# A nanobody against the sulfurtransferase subunit TusD

The target is the sulfurtransferase complex subunit TusD from Alcanivorax.

Target sequence: MQFAILVNAAADSPAALTALLSCKALHAHPDHQLYRLFFYSDGIHLCHRHAWRGDGDNANAAQQWQQWVQESGIHAEVCVGAAQRRGIVAGDTGHTLADGFSLVGLGQWADAMINAQRVLQFG

Starting nanobody, numbered sequentially along the chain: QVQLVESGGGLVQAGDSLTLSCAASGRTSSINTMGWFRQHPGKEREFVASIYLGGDSTYYADSVKGRFTISRDDVKNMVYLQMNSLKPEDTAVYYCAAARGVSLSSSTRRADYWGQGTQVTVSS

All structures and binding effects here are inferred by computation, not observed in experiments.

## CDR2 and the target's His75

The first trial swaps the binder's serine 57 to histidine. This CDR2 serine packs against the target's His75 and hydrogen bonds to it through both backbone and side chain. Once the swap is made, the predicted interaction is badly undermined, and the starting sequence remains the working design. No reliable pose emerges, probably because a ring is too bulky this close to His75.

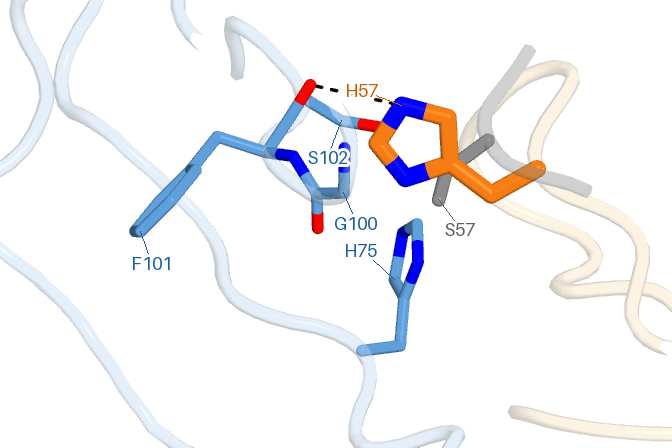
Serine 57 to histidine near the target's His75 and Phe101, with the old side chain gray, the new one orange and target residues blue. In every panel, a dashed line is a polar contact in that particular model; only those that persist from model to model count as bonds in the text.

Trial 2 pairs tyrosine 52 to serine in CDR2 with arginine 100 to leucine in CDR3. The tyrosine hydrogen bonds to the target's Arg36 and Glu77 and lies against His75, Glu77 and Ser102; the arginine rests on Gln2. The binder is now predicted to bind more readily, and both swaps enter the working design. Ser52 keeps only the His75 packing, Leu100 hardly reaches the target, and CDR3 sheds some contacts elsewhere. These losses do not explain the gain, and neither swap can be credited alone.

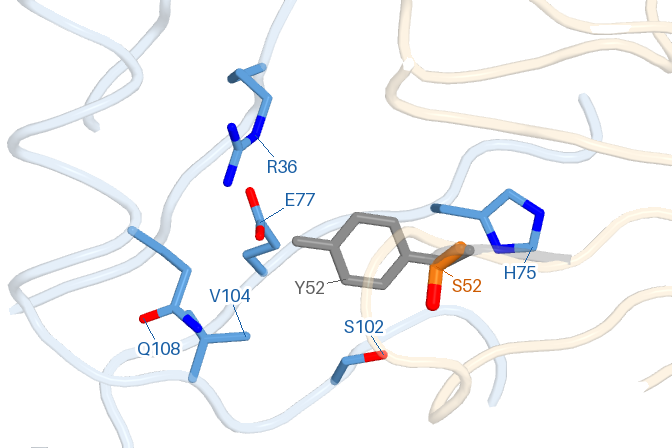
Tyrosine 52 to serine, with the target's Arg36, His75, Glu77 and Ser102.

## CDR2 and CDR3 along the target's Ser72 to His75

Trial 3 changes serine 103 to aspartate in CDR3, where the serine hydrogen bonds to the backbone of the target's Ser72 and Gly73 and packs on Ile74. Compared with the working design, this gives looser predicted binding and is dropped. Asp103 stays on Ile74 but bonds to the target's His27 instead, and contacts shift across the interface. A carboxylate cannot donate hydrogen bonds to backbone carbonyls as a hydroxyl can, which may be the cost.

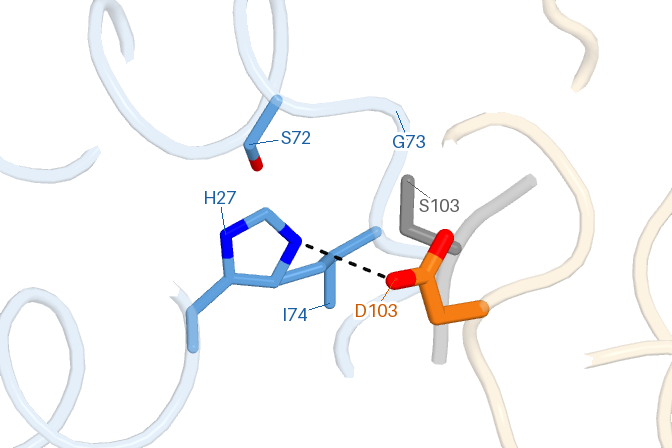
Serine 103 to aspartate, with the target's His27, Ser72, Gly73 and Ile74.

Trial 4 takes tyrosine 59 to glutamate. This CDR2 tyrosine lies across the target's Gln70, Gly73, Ile74 and His75 and hydrogen bonds to the backbone of Val69 and Ile74. With glutamate in place, the modelled interaction is severely weakened, so the tyrosine stays. The complex has no dependable pose, plausibly because glutamate offers neither a broad ring nor a hydrogen bond donor.

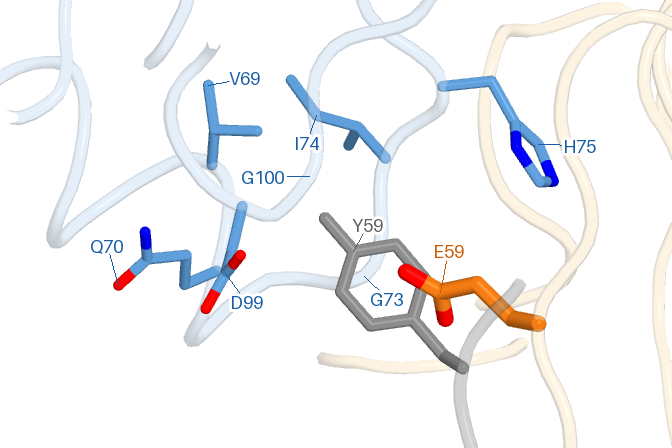
Tyrosine 59 to glutamate, with the target's Val69, Gln70, Ile74 and His75.

Trial 5 combines tyrosine 59 to lysine with isoleucine 51 to tyrosine, at a CDR2 position that only grazes the target's His75. This binder is expected to bind less readily and is set aside. Tyr51 remains marginal. Lys59 packs along Gly73 to His75 and bonds to the backbone of Ile74 and Gly100, but lets go of Val69 and Gln70, while the binder's Ser57 loses part of its hold on His75. Lysine may be only a partial substitute for the ring, though Tyr51 could also contribute.

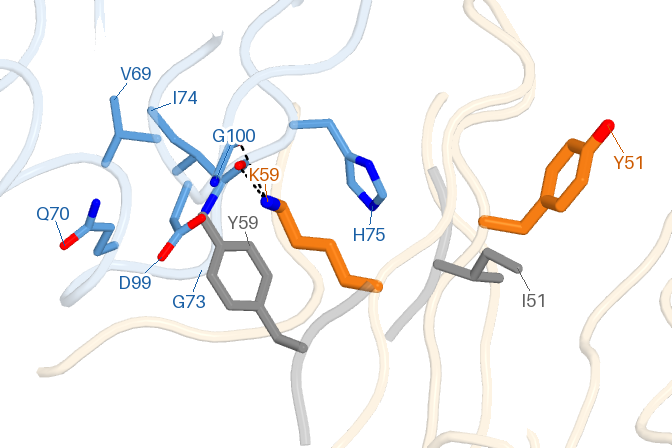
Tyrosine 59 to lysine and isoleucine 51 to tyrosine, with the target's Val69, Ile74, His75 and Gly100.

Trial 6 swaps serine 57, the partner of the target's His75, to glutamine, and valine 102 to serine. The CDR3 valine makes backbone-to-backbone hydrogen bonds with the target's Leu34 and His75 and packs against Leu34, Arg36 and Ile74. Against the working design, the pair produces far looser computed binding and is discarded. No trustworthy pose is found. Crowding at 57 or lost hydrophobic packing at 102 could each be responsible.

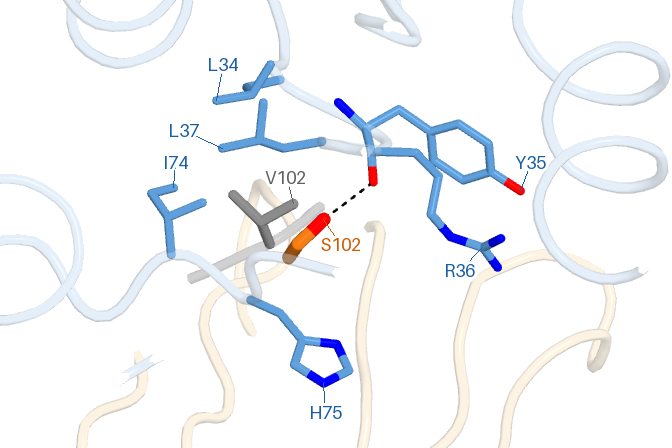
Valine 102 to serine, with the target's Leu34, Arg36, Ile74 and His75.

Trial 7 turns serine 50, another CDR2 residue hydrogen bonded to the target's His75, into proline. Once this is done, the predicted interaction is greatly weakened, and the serine is retained. Pro50 merely brushes Gly73, and the binder's Ser57 loses its bonds to His75 too. Proline has no hydroxyl and constrains the backbone, so it probably upsets the whole arrangement around the histidine.

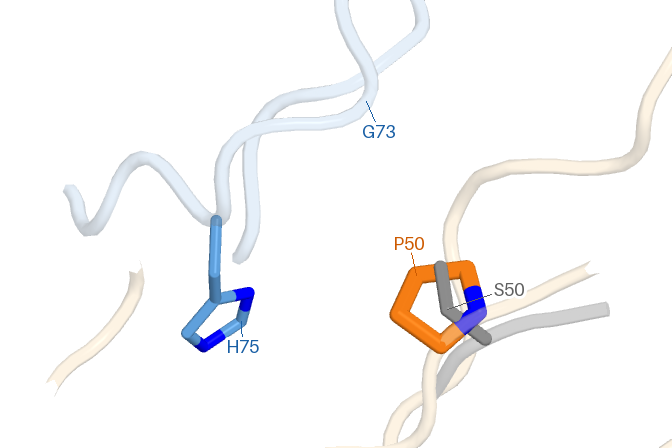
Serine 50 to proline, with the target's Gly73 and His75.

Trial 8 changes leucine 104 to asparagine, at a CDR3 position in only faint contact with the target's Gly73. The binder is now predicted to bind much less readily, so the swap is dropped. It finds no convincing pose, which so light a contact does not explain. Perhaps the leucine helps shape the loop that presents the binder's Val102 and Ser103.

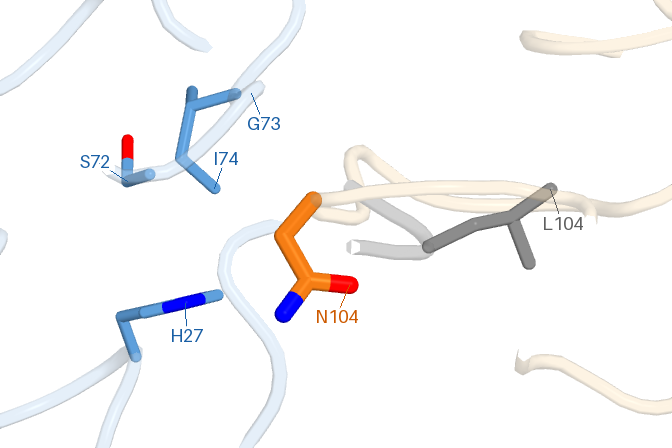
Leucine 104 to asparagine, with the target's His27, Ser72, Gly73 and Ile74.

Trial 9 tries tyrosine 59 to threonine, replacing the ring that spans the target's Gln70 and Gly73 to His75. Relative to the working design, modelled binding is far looser, and Tyr59 stays. The pose cannot be placed with confidence. Threonine keeps a hydroxyl but is probably too short to reach the same backbone or cover the same surface.

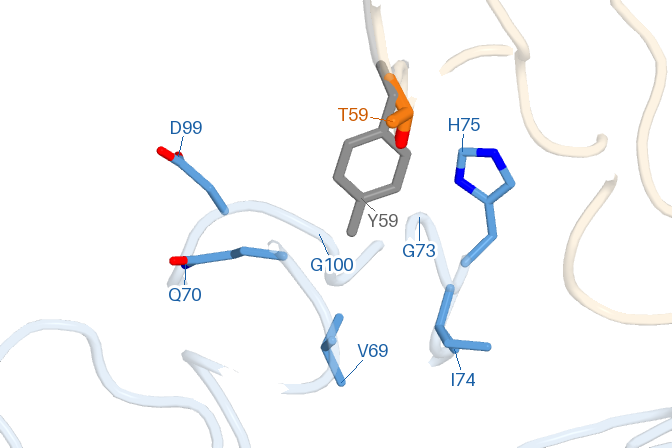
Tyrosine 59 to threonine, with the target's Val69, Gln70, Gly73 and Ile74.

Trial 10 joins serine 57 to isoleucine with leucine 104 to tyrosine, changing a hydrogen bonding partner of the target's His75 and a light contact with Gly73. With both made, the predicted interaction is heavily undermined, and neither is kept. Tyr104 just skims the target's Ser72. Ile57 packs against its His75, Gly100, Phe101 and Ser102, but the hydrogen bonds from binder positions 50 and 57 to His75 are gone. Extra packing seems not to replace them, although the swaps cannot be separated.

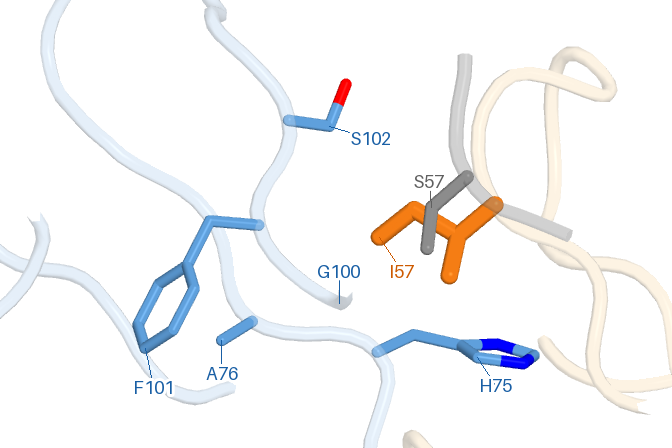
Serine 57 to isoleucine, with the target's His75, Gly100, Phe101 and Ser102.

Trial 11 swaps serine 103 to leucine and aspartate 112 to leucine, both in CDR3. The serine bonds to the target's backbone at Ser72 and Gly73, and the aspartate to Gln33. The resulting binder is expected to bind far less readily and is not carried forward. There is no credible pose. Leucine side chains can make none of those hydrogen bonds, and either loss might be enough.

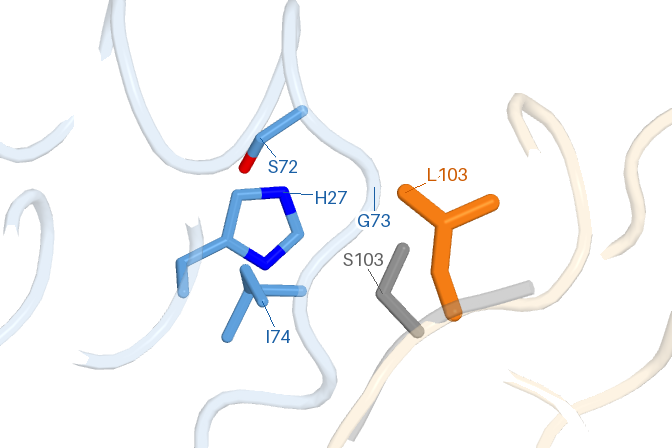
Serine 103 to leucine, with the target's His27, Ser72, Gly73 and Ile74.

## The CDR loops around the target's Tyr35 and Glu77

Trial 12 combines asparagine 32 to aspartate in CDR1 with tyrosine 59 to arginine. The asparagine bonds to the backbone of the target's Tyr35, and the tyrosine to that of Val69 and Ile74. Compared with the working design, the pair gives much looser predicted binding and is dropped. Asp32 only packs on Tyr35. Arg59 keeps the backbone bonds and adds the target's Gly100, but no longer packs on Gln70 or Ile74. Losing the amide donor, the ring or both may be to blame.

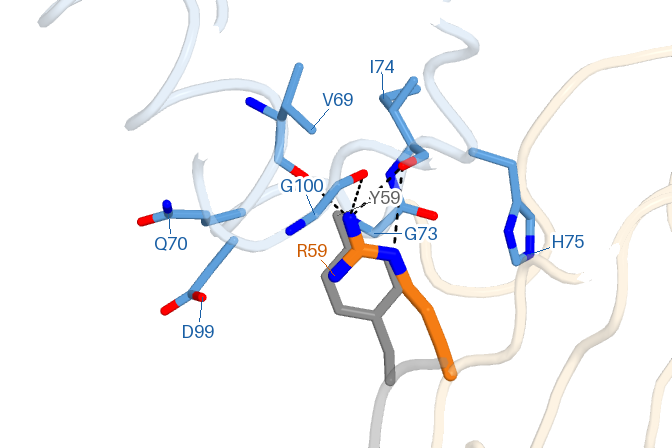
Tyrosine 59 to arginine, with the target's Val69, Gln70, Ile74 and Gly100.

Trial 13 returns serine 52 to tyrosine and changes glycine 101 to alanine in CDR3. The serine packs on the target's His75, while the glycine barely meets Gln33 to Tyr35. Once these swaps are made, the modelled interaction is about the same, and the working design stands. Tyr52 regains its bond to Glu77 and broader packing, and Ala101 settles on Gln33 and Tyr35. Backbone bonds from the binder's Ser57 to His75 and Val102 to Leu34 disappear, so gains and losses may cancel.

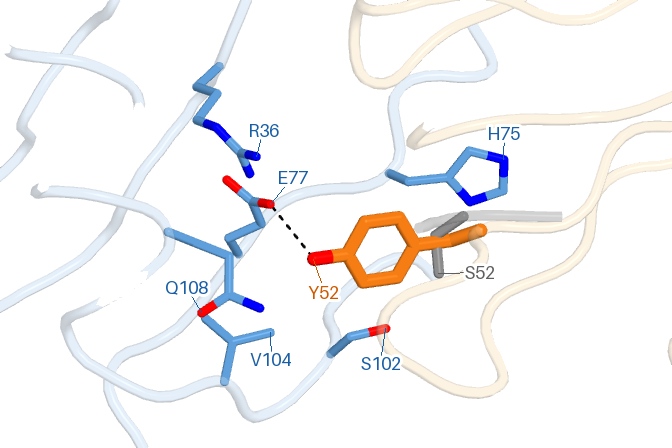
Serine 52 to tyrosine, with the target's His75, Glu77, Ser102 and Val104.

Trial 14 pairs threonine 33 to serine in CDR1 with threonine 108 to isoleucine in CDR3. The former packs on the target's His75, and the latter scarcely touches His27. The binder is now predicted to bind much less readily, so both threonines stay. No reliable pose is obtained. These modest contacts do not explain so large a drop; an altered loop shape is one possibility.

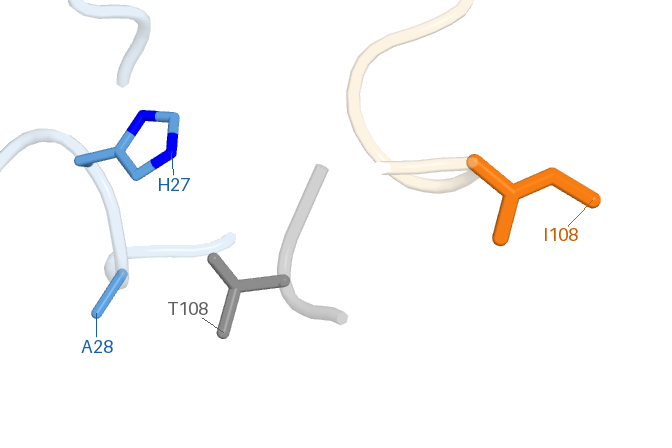
Threonine 108 to isoleucine, laid onto the earlier design's pose, with the target's His27 and Ala28.

Trial 15 swaps glycine 54 to proline, at a CDR2 position with no consistent target contact. Against the working design, this produces tighter predicted binding, and Pro54 is carried forward. It packs on the target's Glu77, while the binder's Thr33 and Ser57 give up their packing on His75. Besides adding a contact, proline may stiffen the loop in a suitable shape, and here it displaces no hydrogen bonding side chain.

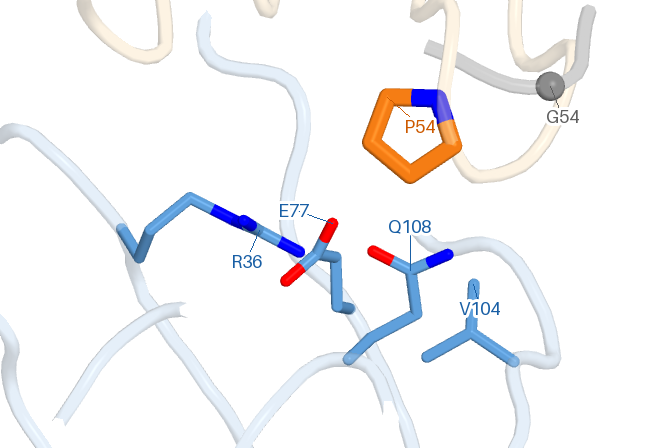
Glycine 54 to proline, with the target's Arg36, Glu77, Val104 and Gln108.

Trial 16 combines serine 30 to arginine in CDR1 with valine 102 to isoleucine. The serine just brushes the target's Tyr35, and the valine sits against Leu34, Arg36 and Ile74. With both in place, the computed interaction is weakened, and the pair is set aside. Arg30 reaches the target's Gln2 and Asn115. Ile102 keeps its backbone bonds and extends its packing to Leu37 and His75, but the binder's Pro54 leaves Glu77 and its Ser103 loses the bond to Ser72. The larger side chain may nudge the binder out of position.

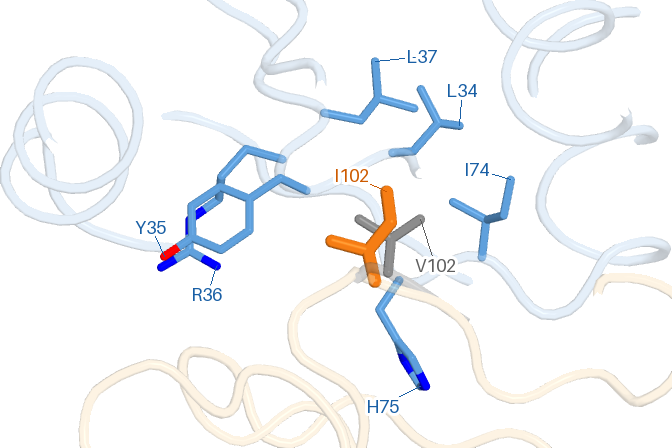
Valine 102 to isoleucine, with the target's Leu34, Arg36, Leu37, Ile74 and His75.

Trial 17 makes serine 30 to arginine alone, replacing that faint contact with the target's Tyr35. The binder is predicted to bind about as before, and the working design is unchanged. Arg30 hydrogen bonds to Gln2 and the backbone of Asn115, perhaps too exposed to solvent to gain much. This points to Ile102 as the likely liability in the previous trial.

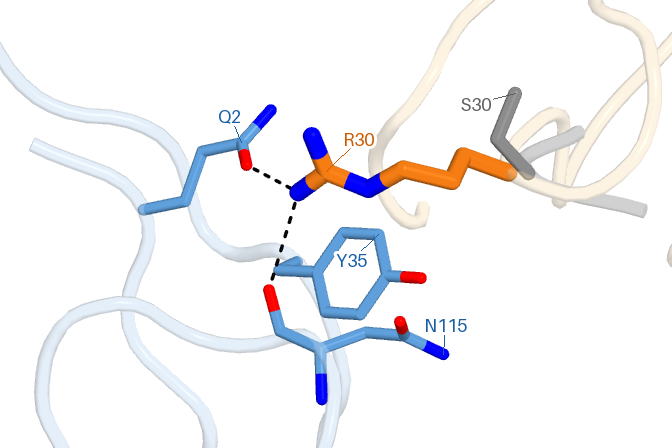
Serine 30 to arginine, with the target's Gln2, Tyr35 and Asn115.

## The interface as a whole

The best design comes from trial 15 and carries tyrosine 52 to serine, glycine 54 to proline and arginine 100 to leucine. It is predicted to bind far better than the starting nanobody, with a confidently modelled interface.

Final sequence: QVQLVESGGGLVQAGDSLTLSCAASGRTSSINTMGWFRQHPGKEREFVASISLPGDSTYYADSVKGRFTISRDDVKNMVYLQMNSLKPEDTAVYYCAAALGVSLSSSTRRADYWGQGTQVTVSS

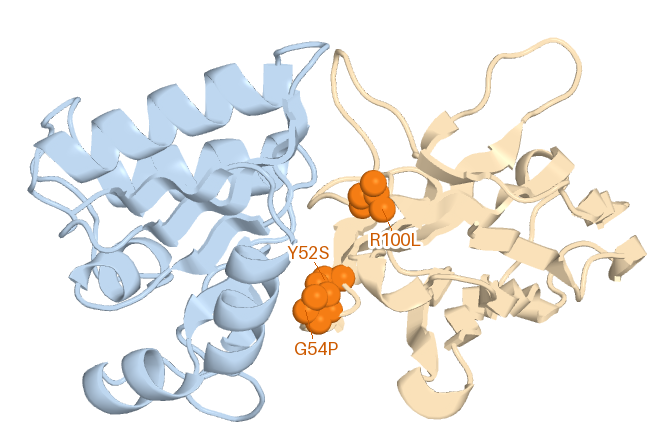
The whole final complex, with the target pale blue, the binder pale orange and side chains that differ from the start as orange spheres.

The predictions favor a binder that surrounds the target's His75 and hydrogen bonds to the exposed backbone nearby. In CDR2, that means small hydroxyl side chains at 50 and 57, tyrosine at 59 for both its ring and its hydroxyl, and proline at 54 against Glu77. Position 52 appears more permissive.

In CDR3, they favor a compact valine at 102, paired with the backbone of the target's Leu34 and His75, a serine at 103 bonding to Ser72 and Gly73, and leucine at 104 despite its slight contact. The binder's Asn32, Thr33, Thr108 and Asp112 are prudent to keep, though they were changed only alongside other residues.

The predictions disfavor bulk at 57 or 102, proline at 50, charged or short replacements at 59, and a carboxylate at 103. Extra contacts do not seem to help when they disturb the hydrogen bonds around the target's His75.